# Minibinder swaps against dihydrofolate reductase

The target was dihydrofolate reductase from a Bacteroidota bacterium.

Target sequence: MLIIISAIGSNHIIGNGDGLPWHIPSEYDQFLGYVKDQTVLMGRRSYEIFKSDMLPKRMVVVSRSIKTDQASVLPSLPEALAYSKKFPEDVFICGGQSVYEESLQYADYMYLSFIKGEHQGNVFFPEFNKGEWSVELKEEHDEFVFVIYKRK

Starting minibinder: QEVLTFRSSDFKEAFEQFQKFYERVIARGNSSELKALYYEVERAAKNGDYSEMKRLIVRFLRLRDKQ

Modelled complex:
Amino acid sequence: MLIIISAIGSNHIIGNGDGLPWHIPSEYDQFLGYVKDQTVLMGRRSYEIFKSDMLPKRMVVVSRSIKTDQASVLPSLPEALAYSKKFPEDVFICGGQSVYEESLQYADYMYLSFIKGEHQGNVFFPEFNKGEWSVELKEEHDEFVFVIYKRK
Amino acid sequence: QEVLTFRSSDFKEAFEQFQKFYERVIARGNSSELKALYYEVERAAKNGDYSEMKRLIVRFLRLRDKQ
């Protein structure tokens, strides 16, 4: 399955250039738990932010420019998805903004954490038509609400 | 499609909501795979492993959707 996973603040904020605009260890640990032993797929910036904290079975990066022996680097999202589908694990899309925007049309599920409070940032989660998605799970936390969306 | 809703800070309430949800799922159709996964969720709940219980619940939802 192809799964978008993201934490989203007020006004659809997902980042402030260099990382997350909030510090919520329980939400971050939840994210790490979902992607553990799975395929993770992300852009270069998200890879640089998250790579040292994750324990995936496979790390896939969409980039035309980076070189690393720590991930499979593919030059486009279609090629990264085709590569990732060769394996039995779920594929978690971990951002950033341009990768979320392009992958939204392909995702089977979205695992979204809606962060409480006001935050500032300059990187955004794409708008999506909620009429195309059904809610399967809603889990209330002190600092966020976790929601699982399934595509209709 | 039924929505499973609970609070993460209330482990007992979360398992009770899942148990009620499960009863509604099996009333619509039986599956040995769903039943086996229900008992894995129950085991995690009994052991006080909240993180594992929540991940197993999500796996249950995924399996239900395939059926």

Every structure and binding outcome below was computed, and none was measured experimentally.

## Round 1: L4D/S8Y/K66M

On the binder's first strand, Leu4 made backbone hydrogen bonds with target Glu136 and Lys138 and rested against Leu137. Binder loop residue Ser8 hydrogen-bonded to target Glu140 and His141, while Lys66, in the binder's third helix, grazed target Met1. The predicted effect of L4D/S8Y/K66M was much weaker binding, so the starting sequence remained the working design.

Asp4 lost the backbone pairing, and the binder strand slipped: Phe6 now paired with target Glu136, and Tyr8 with target Lys138 and Glu140. This slip probably hurt, though the round isolated no single swap.

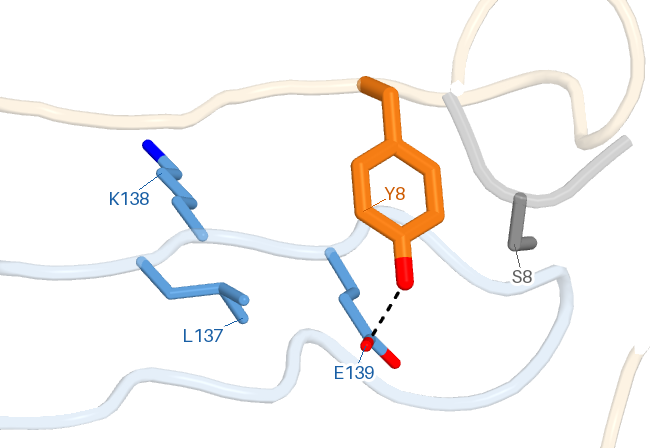
S8Y near target Leu137, Lys138 and Glu139, with the old binder laid onto the new pose (old side chain gray, new orange, target residues blue). The close-ups each come from a single predicted structure, whose polar contacts are dashed; the text follows the consensus of the predictions, so the two can differ.

## Round 2: F6Y

Binder strand residue Phe6 lay against target Leu137 and Glu139 and paired with the backbone of Lys138 and Glu140. For F6Y, predicted affinity was higher than for the working design.

Tyr6 kept those contacts and added a hydrogen bond to target Glu139, although binder Ser8 lost one to the target Glu140 backbone. Tyrosine likely suited the site by offering a ring to the leucine and a hydroxyl to the glutamate. F6Y was carried forward.

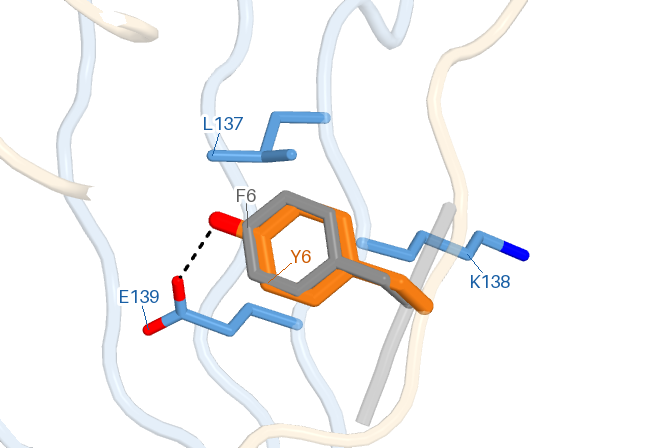
F6Y beside target Leu137, Lys138 and Glu139.

## Round 3: S8V

Binder Ser8 paired with the target Glu140 backbone and hydrogen-bonded to His141. With S8V, modelled affinity roughly matched that of the working design.

Val8 kept the pairing and nestled against target Glu139 and His141. The added packing may have offset the lost hydrogen bond. The swap was not kept.

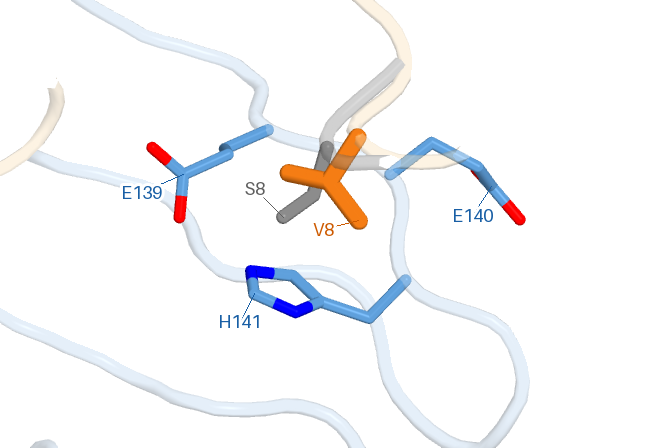
S8V beside target Glu139, Glu140 and His141.

## Round 4: V3Y/L4Y/S9H

Binder loop residue Val3 touched target Val135, Leu4 sat against target Leu137, and loop residue Ser9 brushed target Glu140. Predicted binding by V3Y/L4Y/S9H trailed far behind the working design.

Tyr3 spread over target Val135, Glu136 and Lys138, Tyr4 retained the leucine's contacts, and His9 grazed target Asp142. Binder Tyr6, however, came away from target Leu137. The added rings may have crowded the strand, and all three swaps were dropped.

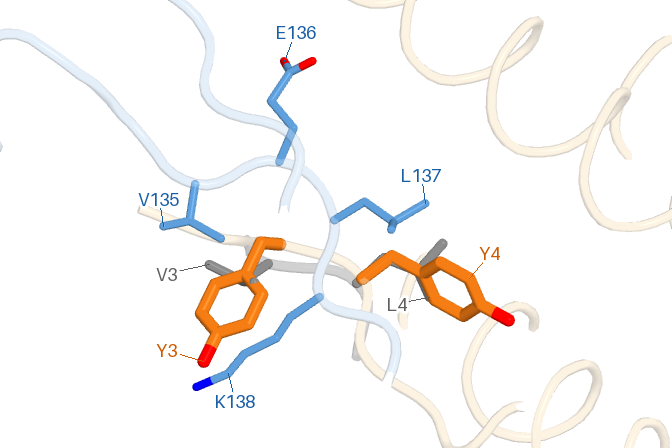
V3Y/L4Y along target Val135, Glu136, Leu137 and Lys138.

## Round 5: R7D

Binder strand residue Arg7 made only a glancing contact with target Glu140. R7D was predicted to leave binding neither stronger nor weaker.

Asp7 settled against target Glu140. Tolerance of this charge reversal suggested that charge mattered little here. The working design kept arginine.

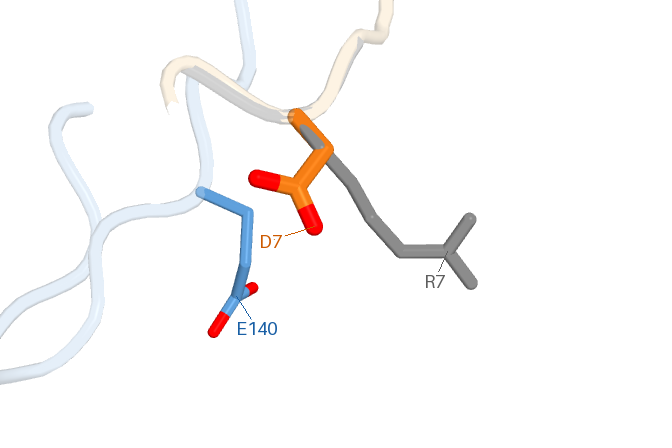
R7D next to target Glu140.

## Round 6: V58A

Val58, in the binder's third helix, fitted against target Tyr34, Tyr111 and Ile148. For V58A, computed affinity was far lower than for the working design.

Ala58 still touched both target tyrosines but no longer reached Ile148. A lone methyl group probably underfilled this hydrophobic patch, and new contacts elsewhere did not compensate. Valine stayed.

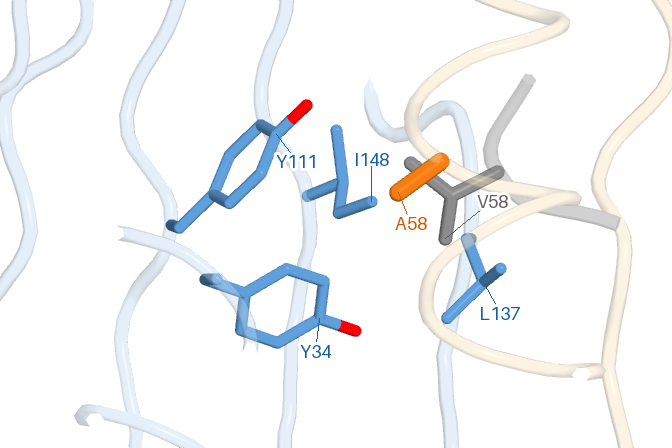
V58A among target Tyr34, Tyr111, Leu137 and Ile148.

## Round 7: T5D/Y6N/R64S

On the binder strand, Thr5 touched target Lys138, and Tyr6 spanned target Leu137 to Glu140. Binder helix residue Arg64 formed a salt bridge with target Glu136. With T5D/Y6N/R64S, expected affinity fell sharply relative to the working design.

None of the new residues held a stable contact, and the binder shifted, losing the hold of Leu4 on target Glu136 and Leu137. Removing a ring and a salt bridge together probably loosened both strand and helix. The set was discarded.

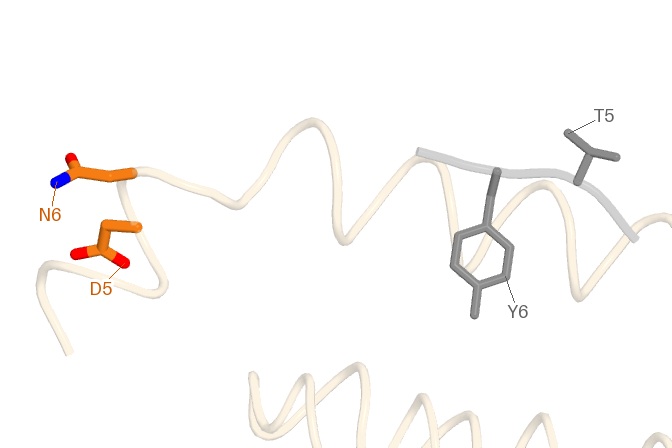
T5D/Y6N, with the old binder laid onto the new pose and no target residue near enough to draw.

## Round 8: R62L

Binder helix residue Arg62 leaned on target Met1 and Tyr109 and formed a salt bridge with Asp90. Modelled binding by R62L fell far short of the working design.

Leu62 touched target Ile3 and Tyr109 but could not pair with Asp90. Hydrophobic contact apparently could not replace arginine's reach and charge, even with a new salt bridge from binder Asp65 to target Lys150. Arginine was retained.

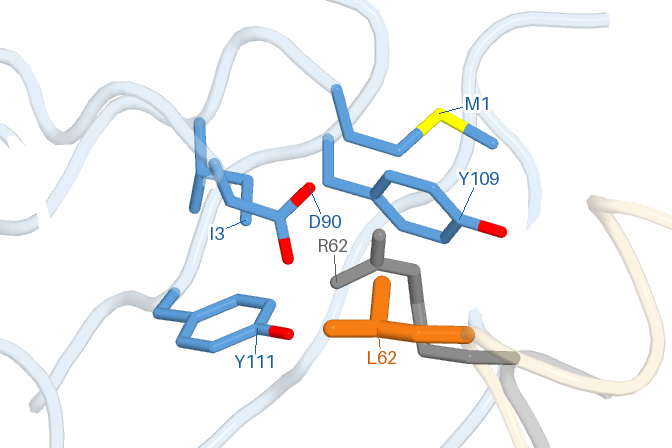
R62L among target Met1, Ile3, Asp90, Tyr109 and Tyr111.

## Round 9: L4R/Y6S/K54A

Binder Leu4 and Tyr6 both covered target Leu137, while helix residue Lys54 lay against target Glu139. The predicted effect of L4R/Y6S/K54A was much weaker binding, and the working design stood.

The variant could not be placed reliably on the target, so its contacts were unknown. Stripping both hydrophobic partners from target Leu137 was a plausible cause.

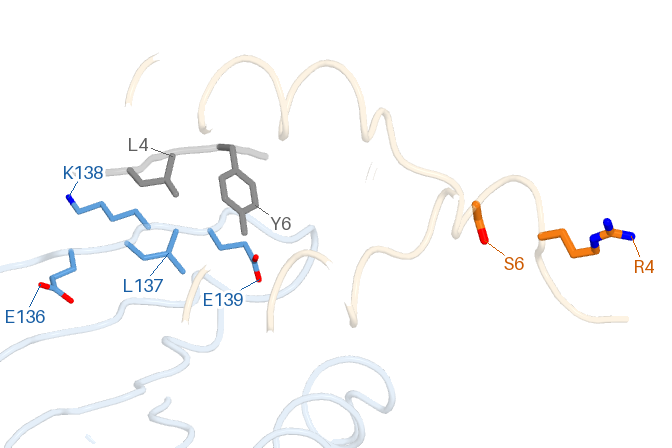
L4R/Y6S laid onto the earlier design's pose, near target Glu136, Leu137, Lys138 and Glu139.

## Round 10: L4D

Binder Leu4, which paired with target Glu136 and Lys138 and touched Leu137, was now swapped alone. For L4D, predicted affinity was far below that of the working design.

Asp4 only skimmed target Glu136. The disruption spread along the binder, with Val3 leaving target Val135 and Tyr6 leaving target Glu139. Aspartate is a poor strand former and likely fitted badly beside a hydrophobic residue and another acid. It was not kept, and it could have accounted for much of the loss in round 1.

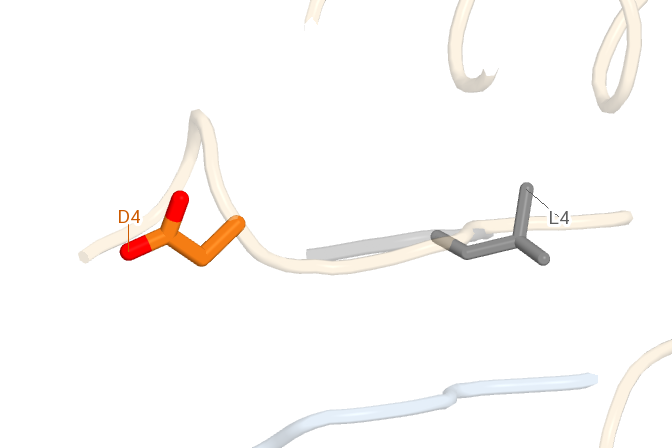
L4D, with the old binder laid onto the new pose and no target residue within drawing range.

## Round 11: K54N

Binder Lys54 touched target Glu139, though without the salt bridge seen in the starting design. With K54N, computed affinity stayed about level with the working design.

Asn54 made the same contact, suggesting that a positive charge was dispensable here. The swap was not adopted.

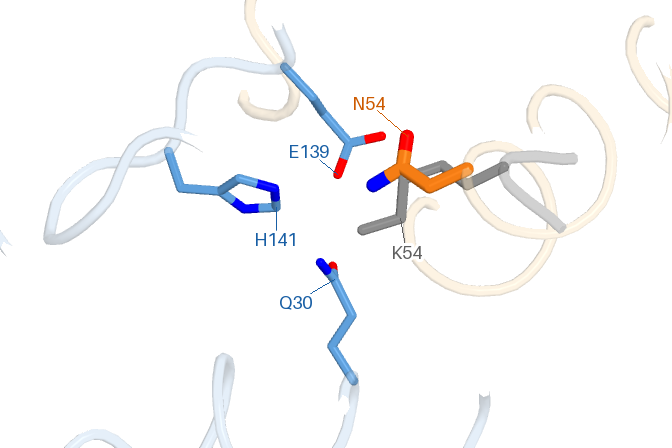
K54N near target Gln30, Glu139 and His141.

## Round 12: L4V/R7K/R64N

Binder Leu4 rested on target Leu137, Arg7 grazed target Glu140, and Arg64 bridged to target Glu136. Predicted binding by L4V/R7K/R64N lagged far behind the working design, which was unchanged.

Val4 and Lys7 preserved their predecessors' contacts, whereas Asn64 made no lasting contact. The lost salt bridge was the most visible explanation, but the shorter side chain at position 4 could also have contributed.

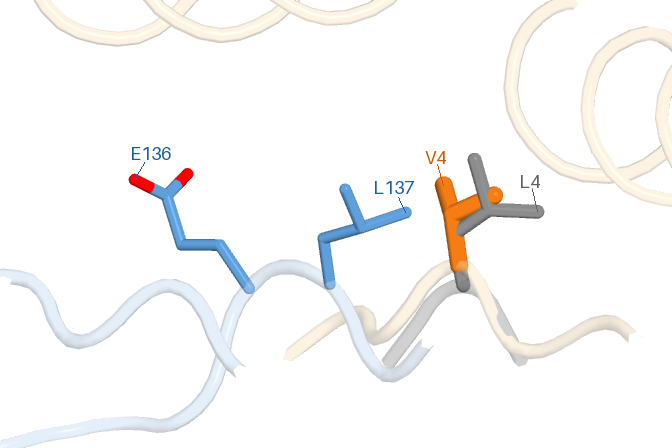
L4V beside target Glu136 and Leu137.

## Round 13: Y6F/R62L/D65L

Binder Tyr6 hydrogen-bonded to target Glu139, and Arg62 bridged to target Asp90. Binder helix residue Asp65 hydrogen-bonded to target Tyr109, touched Lys150 and sat near the like-charged Glu136. Y6F/R62L/D65L was predicted to weaken binding greatly and was set aside.

No trustworthy pose emerged. Rounds 2 and 8 had already favored tyrosine at position 6 and arginine at 62, so the contribution of D65L remained unknown.

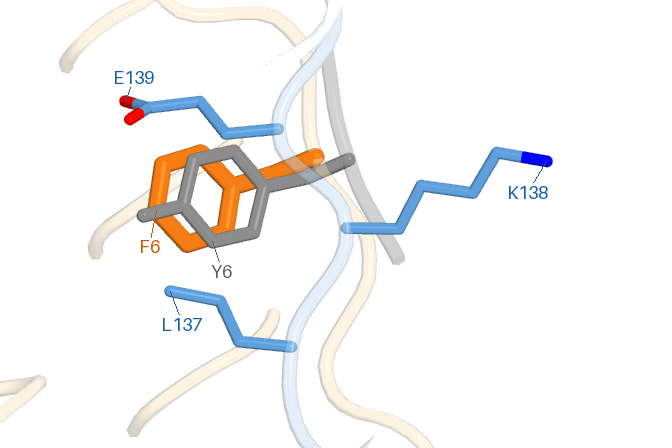
Y6F with target Leu137, Lys138 and Glu139.

## Round 14: V3T/R7D/S8V

Binder Val3 touched target Val135, Arg7 brushed target Glu140, and Ser8 hydrogen-bonded to target Glu140 and His141. With V3T/R7D/S8V, modelled affinity increased relative to the working design.

Thr3 kept the contact with target Val135, hydrogen-bonded to its backbone and reached Leu137. Asp7 and Val8 repeated their contacts from rounds 5 and 3. Each had been neutral alone, so threonine, which combines a valine-like shape with a hydroxyl, was the likeliest contributor, although a joint effect was possible. All three swaps were carried forward.

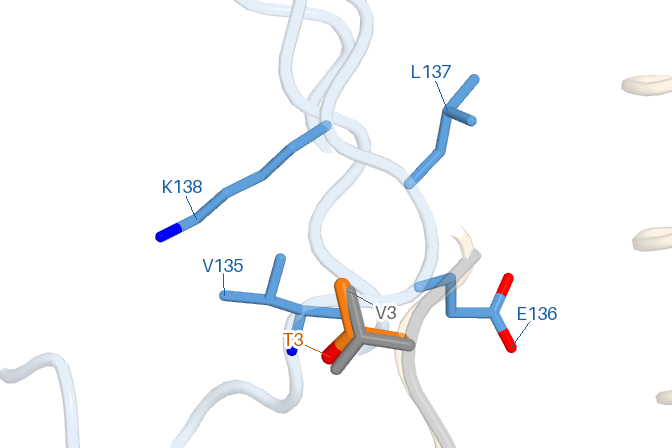
V3T along target Val135, Glu136, Leu137 and Lys138.

## Round 15: E2Y/Y6R/R62W

Binder loop residue Glu2 hardly reached target Val135 and Glu136. Tyr6 covered target Leu137 and Glu139, and Arg62 engaged target Met1, Asp90 and Tyr109. Computed binding by E2Y/Y6R/R62W trailed the new working design by a wide margin.

The pose was too uncertain to interpret. Losing both the ring at position 6 and the charge at 62 may have been responsible. None of the swaps was kept.

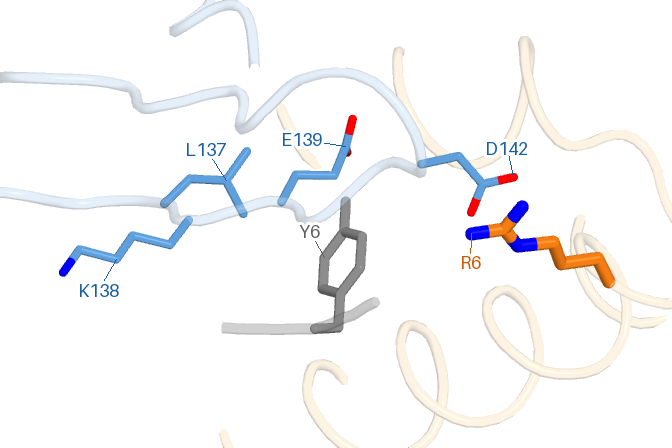
Y6R laid onto the earlier design's pose, near target Leu137, Lys138, Glu139 and Asp142.

## Round 16: V58A

In the updated working design, binder Val58 still sat against target Tyr34, Tyr111 and Ile148. The predicted effect of V58A was much weaker binding.

Ala58 again fell short of target Ile148, while binder Thr3 and Thr5 lost contact with target Leu137 and Lys138, respectively. The revised strand apparently could not make up for an underfilled patch, so valine stayed.

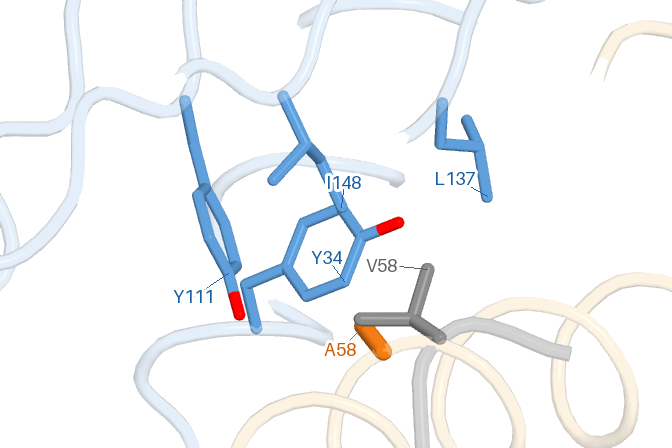
V58A near target Tyr34, Tyr111, Leu137 and Ile148.

## The resulting design

The best design came from round 14 and carried V3T/F6Y/R7D/S8V. Its predicted binding was far better than that of the starting design, and its interface was modelled with confidence.

Final sequence: QETLTYDVSDFKEAFEQFQKFYERVIARGNSSELKALYYEVERAAKNGDYSEMKRLIVRFLRLRDKQ

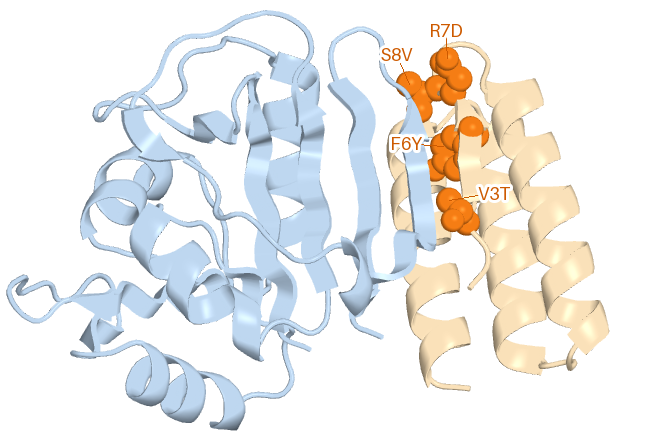
The whole final complex, with the target pale blue, the binder pale orange and side chains that differ from the start as orange spheres.

## What this target wants from a binder

The predictions favored a binder strand paired in register with the backbone of target Glu136, Lys138 and Glu140. Leucine at binder position 4 and tyrosine at 6 covered target Leu137, with the tyrosine also hydrogen-bonding to Glu139. A small, branched, hydroxyl-bearing residue at position 3 appeared helpful, at least alongside Asp7 and Val8. Binder positions 7, 8 and 54 tolerated the single swaps tried.

On the binder's third helix, the predictions favored a hydrophobic residue at 58 large enough to reach target Ile148, and arginine at 62 for target Asp90. Arginine at 64, facing target Glu136, also looked worth keeping, although it was never swapped alone.

The clearest things to avoid were aspartate at binder position 4, alanine at 58 and leucine at 62. Combinations that removed the ring at 6 or put large rings at both 3 and 4 were also strongly disfavored in the predictions.